# Mutating a nanobody against terpredoxin

The target is terpredoxin, from Pseudomonas: MPRVVFIDEQSGEYAVDAQDGQSLMEVATQNGVPGIVAECGGSCVCATCRIEIEDAWVEIVGEANPDENDLLQSTGEPMTAGTRLSCQVFIDPSMDGLIVRVPLPA

The starting nanobody, numbered sequentially along its chain: QVQLQESGGGLVQPGGSLRLSCAASGSTLSNSYLGWYRQVPGKERELVATITPDGTPRFADSARGRFTISRGNAKNTVYLQMNNLKPEDTAVYYCWSLPPEYSRHITWGQGTQVTVSS

The two are predicted to dock like this:
Amino acid sequence: MPRVVFIDEQSGEYAVDAQDGQSLMEVATQNGVPGIVAECGGSCVCATCRIEIEDAWVEIVGEANPDENDLLQSTGEPMTAGTRLSCQVFIDPSMDGLIVRVPLPA
Amino acid sequence: QVQLQESGGGLVQPGGSLRLSCAASGSTLSNSYLGWYRQVPGKERELVATITPDGTPRFADSARGRFTISRGNAKNTVYLQMNNLKPEDTAVYYCWSLPPEYSRHITWGQGTQVTVSS
């Protein structure tokens, strides 16, 4: 099982076990990681599950598709190469040890 | 309760090299995820490198090609070899350990200062 670390600048680190095929949103919410709201339940119609993929992992995780990018840009928040919606990132074995930062809510 | 202690920091000229070590006591690192972060005062900690229990390394863009991370499981230690150092690499370097069990928390070292100055 891939192991994922969620880092919240205020509340600390959350290391959790994930299953292949789970979204990062599912992993986070099922394990009580704060800061990931998921108001739309992962339907990619809101930006409440925004995360930052740690720089070392961006290539492995892959890029957001255009619909995800449009939604992320619609918030007006600064974006990096690692800015993703957690509901759109799906765990696979190559992501063992993945580090994700959870930004402060706006 | 695991304790982590970094060593190998110091003052070095641009283009120089340093090898950081992080030794663990109180528990073995052999099945842990390990890594190095660095922090410039007033800034957030920045990932430098990680290594999985099976030895797969990952690097931040700033470190890729210049730094190497390795496990010394027989010595219960993780190493960061830093080559071609630049003033931008000046920071406190922290080692980091995540045990394989989901009930364990991340352990951070005390930090070692690396200063790259002309």

All structures and binding effects described here are computed, and none has been measured.

## L34H + Y102T + I106L

Does L34H + Y102T + I106L do anything to binding at all? Yes, it is predicted to strengthen it. In the binder, position 34 in CDR1 makes no lasting target contact before or after, and CDR3's Thr102 gives up tyrosine's faint touch on target Arg3 and Asp17. Leu106 rests against target Glu13, as isoleucine did.

The gains are elsewhere: binder Tyr37 hydrogen-bonds to target Glu54, and binder Arg104 and His105 bond to the backbone of target Ala15 and Glu13. CDR3 may be settling better against that strand, though no single mutation can take the credit. This mutant becomes the working design.

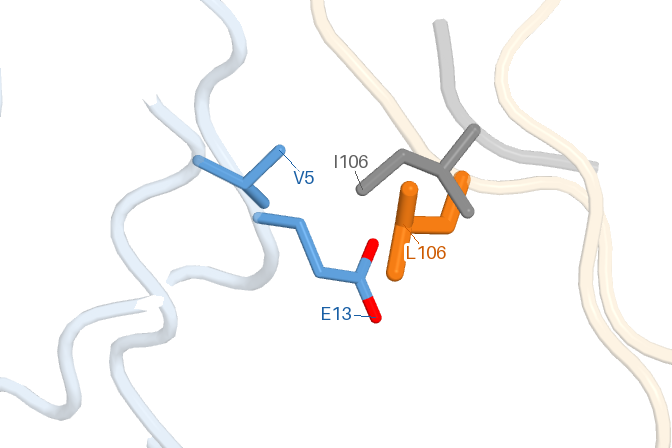
I106L beside target Val5 and Glu13, with the old side chain gray, the new one orange and target residues blue. Each close-up shows one of several predicted models, with close polar atoms joined by dashes; some don't hold up in repeat predictions, and the text doesn't count them.

## R58K + L106Y

Is R58K + L106Y worse at binding than the working design? Yes, it is predicted to be far worse, with no reliable placement on the target. The binder's Arg58, in CDR2, lies against Trp57 and Ile60 of a target helix and hydrogen-bonds to the backbone of target Ser94. Lysine keeps the charge but lacks arginine's flat tip, while tyrosine may be too bulky beside target Glu13. Neither is kept.

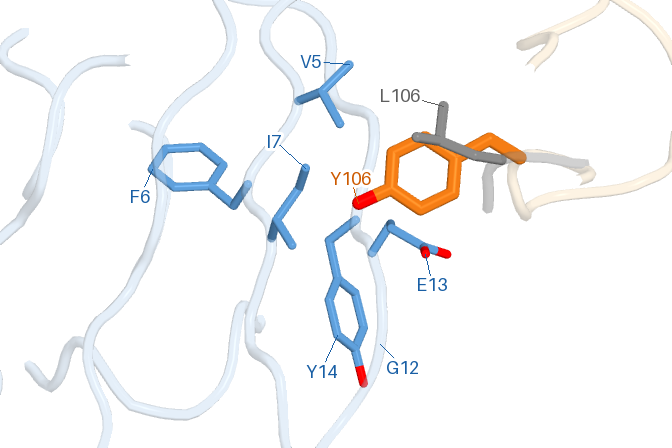
L106Y overlaid on the working design's pose, near target Val5, Ile7 and Glu13.

## T50S + R58Y + L106I

Should T50S + R58Y + L106I be considered a gain-of-binding mutant? No, it suffers a large predicted loss and finds no convincing pose. In the binder, serine trims a Thr50 that only grazes target Trp57 and Ile99, and Ile106 restores the starting residue. A rigid ring at 58 against the target helix is the most drastic change, but its effect is not isolated. The working design stands.

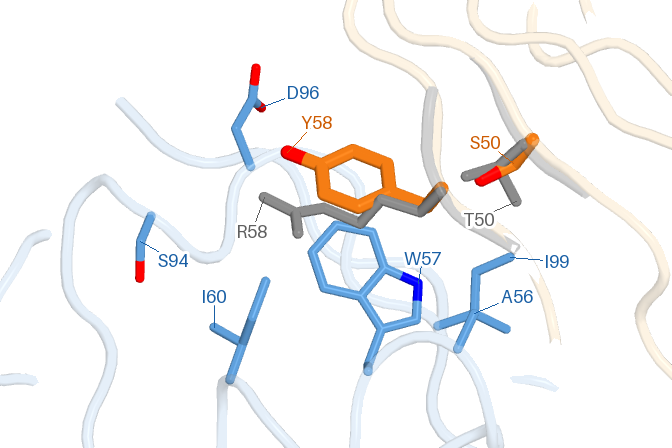
R58Y and T50S superimposed on the working design's pose, with target Trp57, Ile60, Ser94 and Ile99.

## T50E + T56R

Does T50E + T56R change binding? Yes, the prediction is for stronger binding. Both of these CDR2 threonines in the binder made little contact. Glu50 now hydrogen-bonds to target Trp57 and leans on target Gly97, while Arg56 forms a salt bridge with target Asp96. The longer side chains seem to reach partners that threonine could not.

Binder Arg58 switches its backbone partner from target Ser94 to Ala56, and binder Glu44 pairs with target Arg101, although binder His105 leaves target Tyr14. Both mutations join the working design.

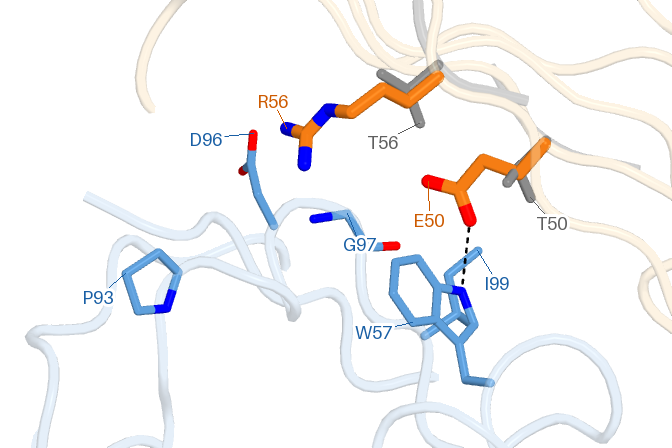
T50E and T56R with target Trp57, Asp96 and Gly97.

## Y33H + E101D + L106R

Does Y33H + E101D + L106R bind worse than the working design? Yes, far worse by prediction, and its position on the target becomes uncertain. The binder's Tyr33, in CDR1, sits against target Arg3, Asp96 and Gly97 and hydrogen-bonds to Asp96. The shorter histidine may not span that site. Binder Glu101 only brushes target Arg3, and arginine at 106 adds a charge where leucine fitted. All three are dropped.

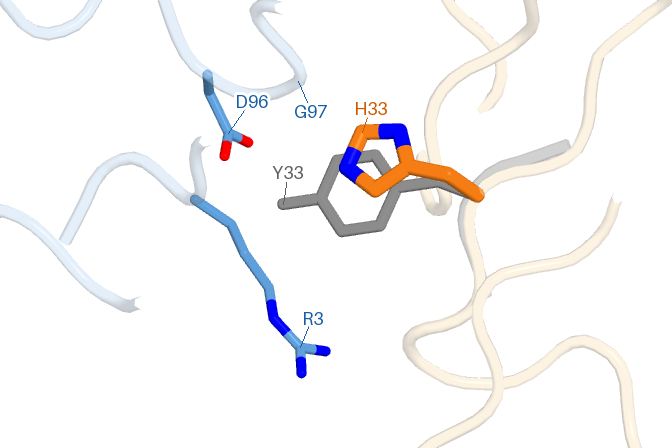
Y33H laid over the working design's pose, next to target Arg3, Asp96 and Gly97.

## T52D + P99V

Does T52D + P99V count as a gain in binding? No, the modelled loss is large, with no dependable pose. Binder Thr52 lies at the edge of target Asp96, so an aspartate could be repelled. Binder Pro99 hydrogen-bonds to target Arg3 through its backbone. Valine has the same carbonyl but lacks the ring that may hold it in position. The pair is set aside.

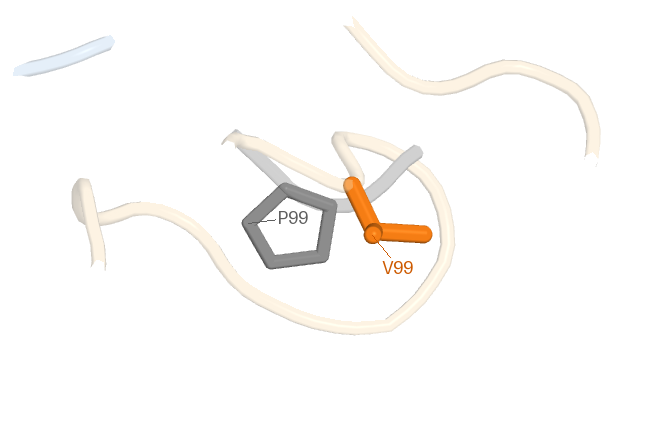
P99V overlaid on the working design's pose, with no target residue close enough to be drawn.

## S103G + R104Y

Does S103G + R104Y have any effect on binding? Yes, it is expected to weaken it. The binder's Tyr104 lies against target Arg3 and hydrogen-bonds to it, but gives up Arg104's bonds to the backbone of target Ala15 and Asn31. Binder positions 103 and 99 also lose their backbone bonds to Arg3. Glycine may loosen the loop, and the new side-chain contact apparently cannot compensate. Neither mutation is kept.

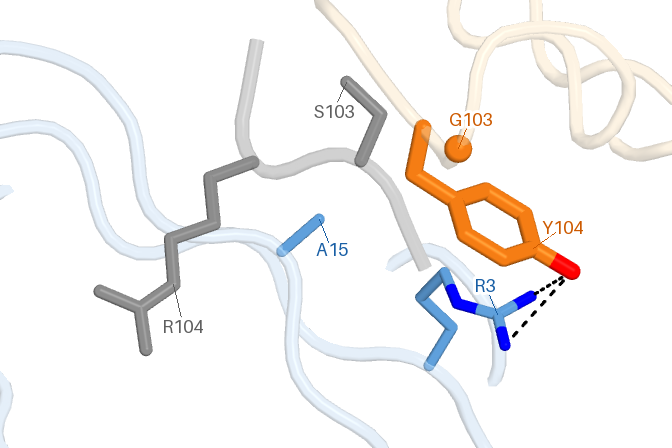
R104Y and S103G near target Arg3 and Ala15, with the old binder laid onto the new pose.

## R56Y + L98E

Is R56Y + L98E a poorer binder than the working design? Yes, it is computed to be much poorer, with no trustworthy docking. Tyrosine at binder position 56 cannot keep the salt bridge with target Asp96. Binder Leu98 nestles against target Arg3 and Ala15. Glutamate might seem a natural partner for Arg3, but partly burying a charge beside Ala15 could cost more than it returns. The working design is unchanged.

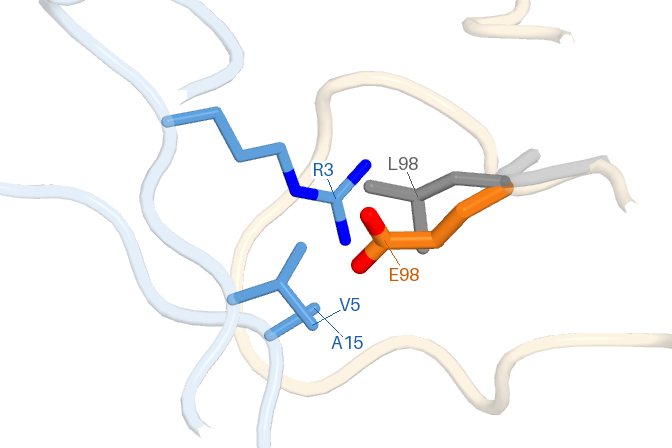
L98E superimposed on the working design's pose, by target Arg3, Val5 and Ala15.

## W96M + L98W

Should W96M + L98W be called a gain-of-binding mutant? No, predicted binding falls sharply. The binder's Trp98 extends leucine's reach to target Val4, Val5 and Gly97, but Met96 scarcely meets target Ile99, which Trp96 pressed against.

Binder Pro100 and Leu106 gain contacts with target Arg3 and Ile7, respectively, while binder Tyr37 lets go of target Glu54 and binder Ser103 of Arg3. Moving the bulk along CDR3 seems to unsettle the wider fit, and the mutant is discarded.

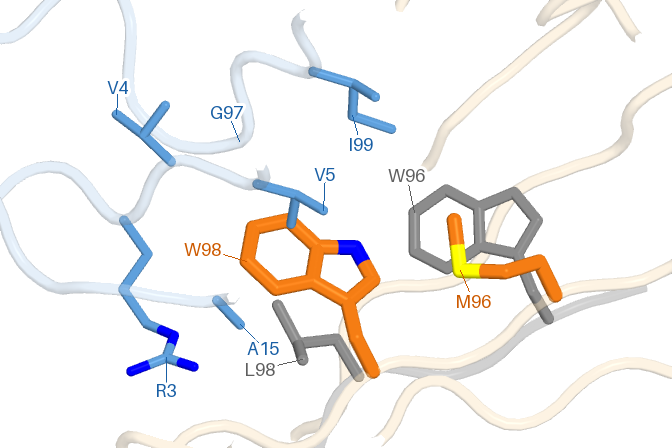
L98W and W96M among target Arg3, Val5, Ala15, Gly97 and Ile99.

## R58L + S103W

Does R58L + S103W do anything to binding? Not really, it is predicted to be about neutral. The binder's Leu58 loses arginine's hydrogen bond to the backbone of target Ala56 but sits against target Ala56, Trp57 and Ile60, suggesting that this patch needs no charge. Binder Trp103 loses serine's backbone bond to target Arg3 and only skims Arg3 and Ala15. The effects could be small or could cancel, and the working design stays.

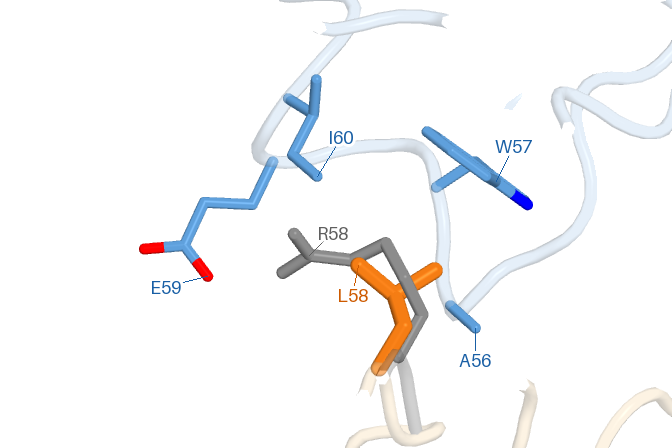
R58L beside target Ala56, Trp57, Glu59 and Ile60.

## Y33F + S103L + L106R

Is Y33F + S103L + L106R worse at binding than the working design? Yes, the predicted drop is large, and no clear pose emerges. In the binder, Phe33 keeps the ring but lacks the hydroxyl for bonding to target Asp96. Leu103 adds bulk near target Arg3, and Arg106 again replaces leucine beside target Glu13. Opposite charges there are not enough to rescue this mutant, which is dropped.

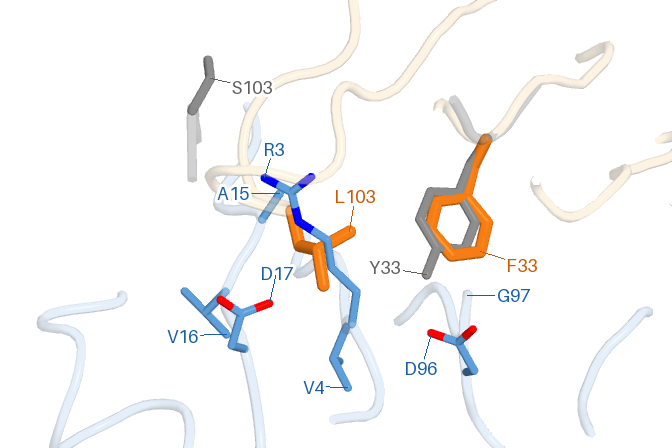
Y33F and S103L laid over the working design's pose, with target Arg3, Ala15, Asp17, Asp96 and Gly97.

## R58I + P100N

Is R58I + P100N a gain-of-binding mutant? Yes, it gains predicted binding. The binder's Ile58 gives up arginine's hydrogen bond and fits against target Ala56, Trp57 and Ile60, a nonpolar patch that plausibly suits it. Binder Asn100 makes a backbone hydrogen bond to target Arg3, which proline hardly reached, while binder Pro99 loses its own. Binder Arg56 now bonds to the backbone of target Ser94. The credit cannot be divided, and both mutations enter the working design.

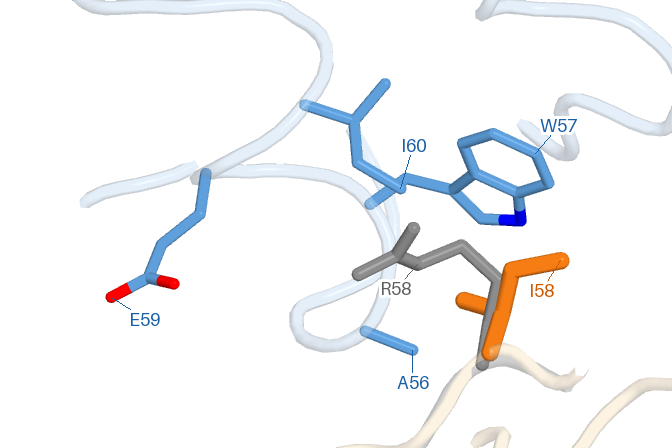
R58I next to target Ala56, Trp57, Glu59 and Ile60.

## Y33D + S103W

Does Y33D + S103W alter binding? Yes, it greatly weakens computed binding and leaves the pose unresolved. Aspartate removes the binder's Tyr33 ring and brings a negative charge toward target Asp96. Tryptophan replaces binder Ser103, whose backbone holds target Arg3. Since Trp103 appeared earlier in a neutral mutant, Asp33 is the likelier cause, though the background has changed. Neither is carried forward.

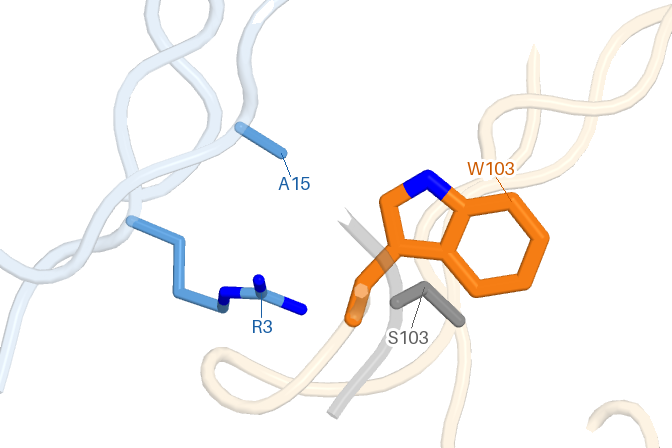
S103W overlaid on the working design's pose, near target Arg3 and Ala15.

## Y33K + W96G

Does Y33K + W96G bind less well than the working design? Yes, it is modelled as far weaker, without a credible pose. Lysine at binder position 33 could pair with target Asp96, but it lacks a ring and would also approach the positive target Arg3. Glycine strips away the binder tryptophan that covers target Ile99. Losing both aromatic surfaces probably leaves gaps, and the working design stands.

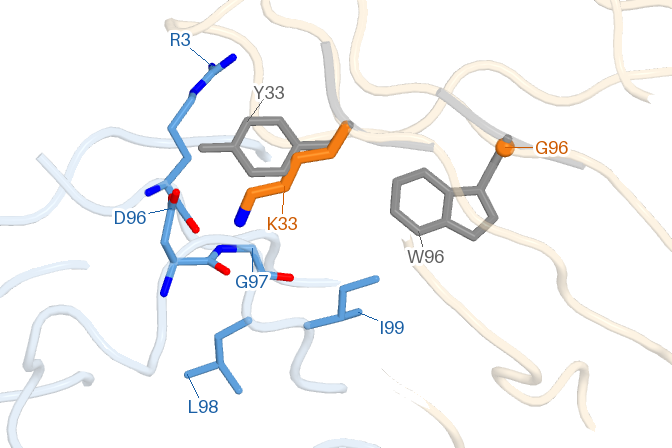
Y33K and W96G superimposed on the working design's pose, with target Arg3, Asp96, Gly97 and Ile99.

## I58N + R104E + L106K

Should I58N + R104E + L106K count as gaining binding? No, it loses heavily in the prediction and cannot be placed with confidence. On charge alone it looks sensible: binder Glu104 removes a like-charge pairing with target Arg3, and binder Lys106 could attract target Glu13. But binder Leu106 by now also touches target Val5, and binder Ile58 covers the helix patch. Making both polar may outweigh any electrostatic benefit. None is kept.

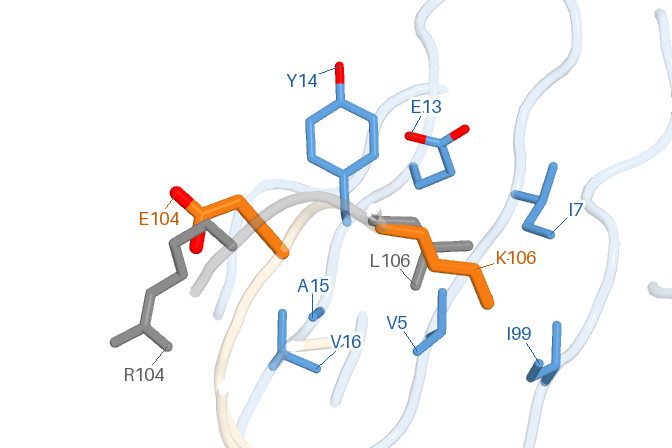
R104E and L106K laid over the working design's pose, by target Val5, Glu13, Tyr14 and Ala15.

## R56Y + R104N

Does R56Y + R104N make any difference to binding? Yes, it is predicted to weaken it. The binder's Asn104 keeps the backbone pairing with target Ala15 and removes the like charge near target Arg3, to which binder Pro99 bonds again. However, binder Tyr56 has no lasting contact where arginine held target Ser94, and binder Ile58 slips off target Ile60. The cost seems to lie in CDR2, and the mutant is set aside.

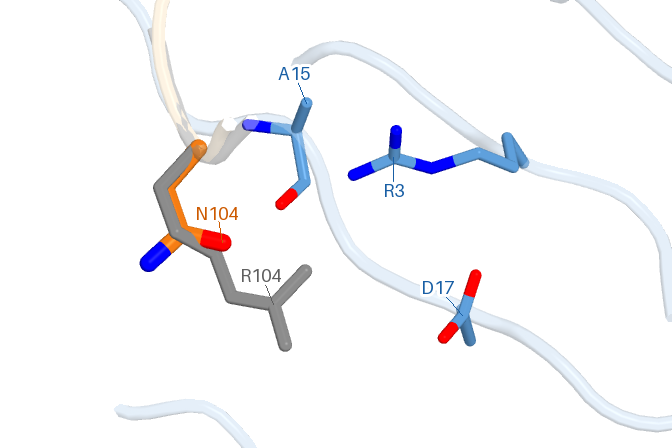
R104N with target Arg3, Ala15 and Asp17.

## R56K + N100V

Is R56K + N100V a weaker binder than the working design? Yes, it is computed to be weaker. The binder's Lys56 still hydrogen-bonds to the backbone of target Ser94, though it no longer lies snugly against that residue. Binder Val100 keeps the backbone bond to target Arg3, and binder Arg45 and Pro99 add backbone bonds to target Arg101 and Arg3, respectively. These contacts do not readily explain the loss. Arg56 and Asn100 stay.

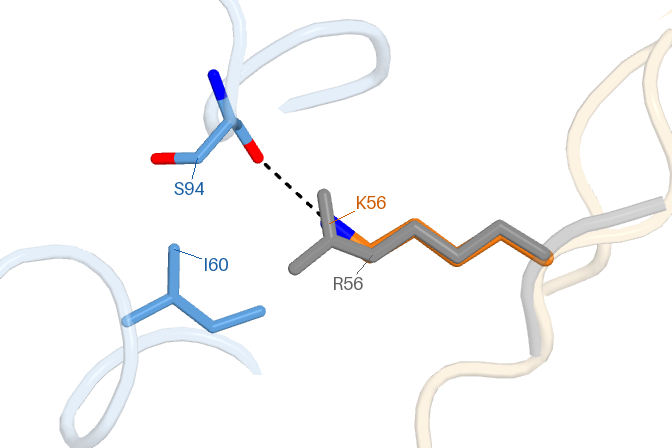
R56K near target Ile60 and Ser94.

## H105Y + L106I

Does H105Y + L106I qualify as a gain-of-binding mutant? No, its predicted binding declines. The binder's Ile106 touches target Val5 and Glu13 as leucine does, but Tyr105 loses histidine's hydrogen bond to the Glu13 backbone. That loss may matter more than the contacts binder Arg45, Pro99 and Arg104 gain with target Arg101, Arg3 and Tyr14, respectively. The working design is retained.

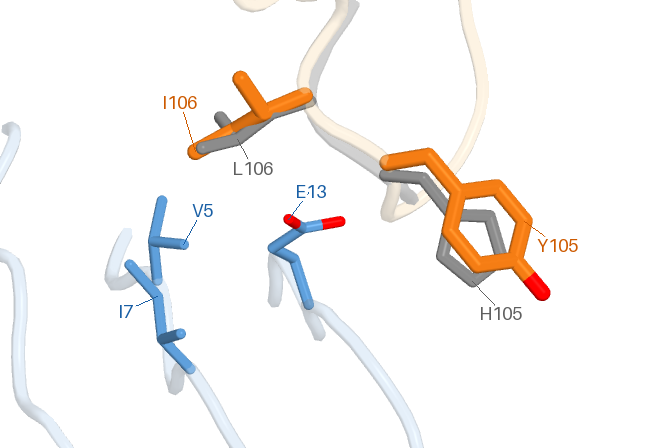
L106I and H105Y beside target Val5, Ile7 and Glu13.

## Y33S + F59Y + L98F

Does Y33S + F59Y + L98F affect binding? Yes, it is expected to weaken it greatly, and no well-defined pose remains. In the binder, Ser33 has a hydroxyl but probably lacks the reach to target Asp96, and Phe98 may crowd the spot leucine fills beside target Ala15. Binder Phe59 only grazes target Ala56, so its change to tyrosine looks milder. All three are dropped.

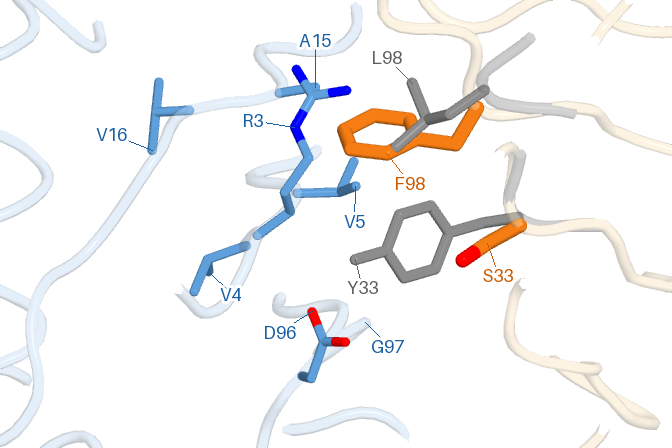
L98F and Y33S overlaid on the working design's pose, with target Arg3, Val5, Ala15, Asp96 and Gly97.

## What terpredoxin wants from a binder

The best design carries L34H + T50E + T56R + R58I + P100N + Y102T + I106L. It is predicted to bind far better than the starting nanobody, with a confidently modelled interface.

Its sequence is: QVQLQESGGGLVQPGGSLRLSCAASGSTLSNSYHGWYRQVPGKERELVAEITPDGRPIFADSARGRFTISRGNAKNTVYLQMNNLKPEDTAVYYCWSLPNETSRHLTWGQGTQVTVSS

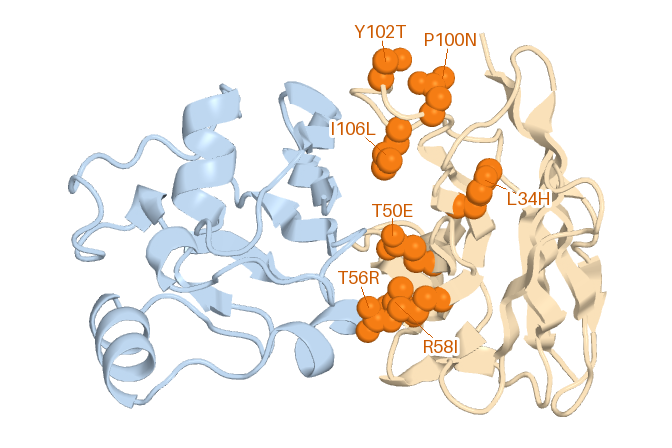
The whole final complex, with the target pale blue, the binder pale orange and side chains that differ from the start shown as orange spheres.

The predictions favor tyrosine at binder position 33, with its ring against target Arg3 and Gly97 and its hydroxyl reaching target Asp96. In CDR2 they favor Glu50 bonding to target Trp57, Arg56 reaching the target's Ser94 loop, and an aliphatic residue such as Ile58 on the target's Ala56, Trp57 and Ile60 patch. Framework Tyr37 and Leu47 hold target Glu54, and framework Trp108 holds target Glu13.

In CDR3 they favor the large ring of Trp96 over target Ile99, with leucines at 98 and 106 against target Ala15 and Val5. The loop also needs a shape that lets the backbones of binder residues 100 and 103 meet target Arg3, that of 104 pair with target Ala15, and His105 reach the backbone of target Glu13.

The predictions disfavor mutants that replace binder Tyr33, shrink Trp96, enlarge Leu98, or put a charge at 98 or 106, even with an opposite charge nearby on the target. Every mutation was tried in combination, so these preferences are inferences about each position.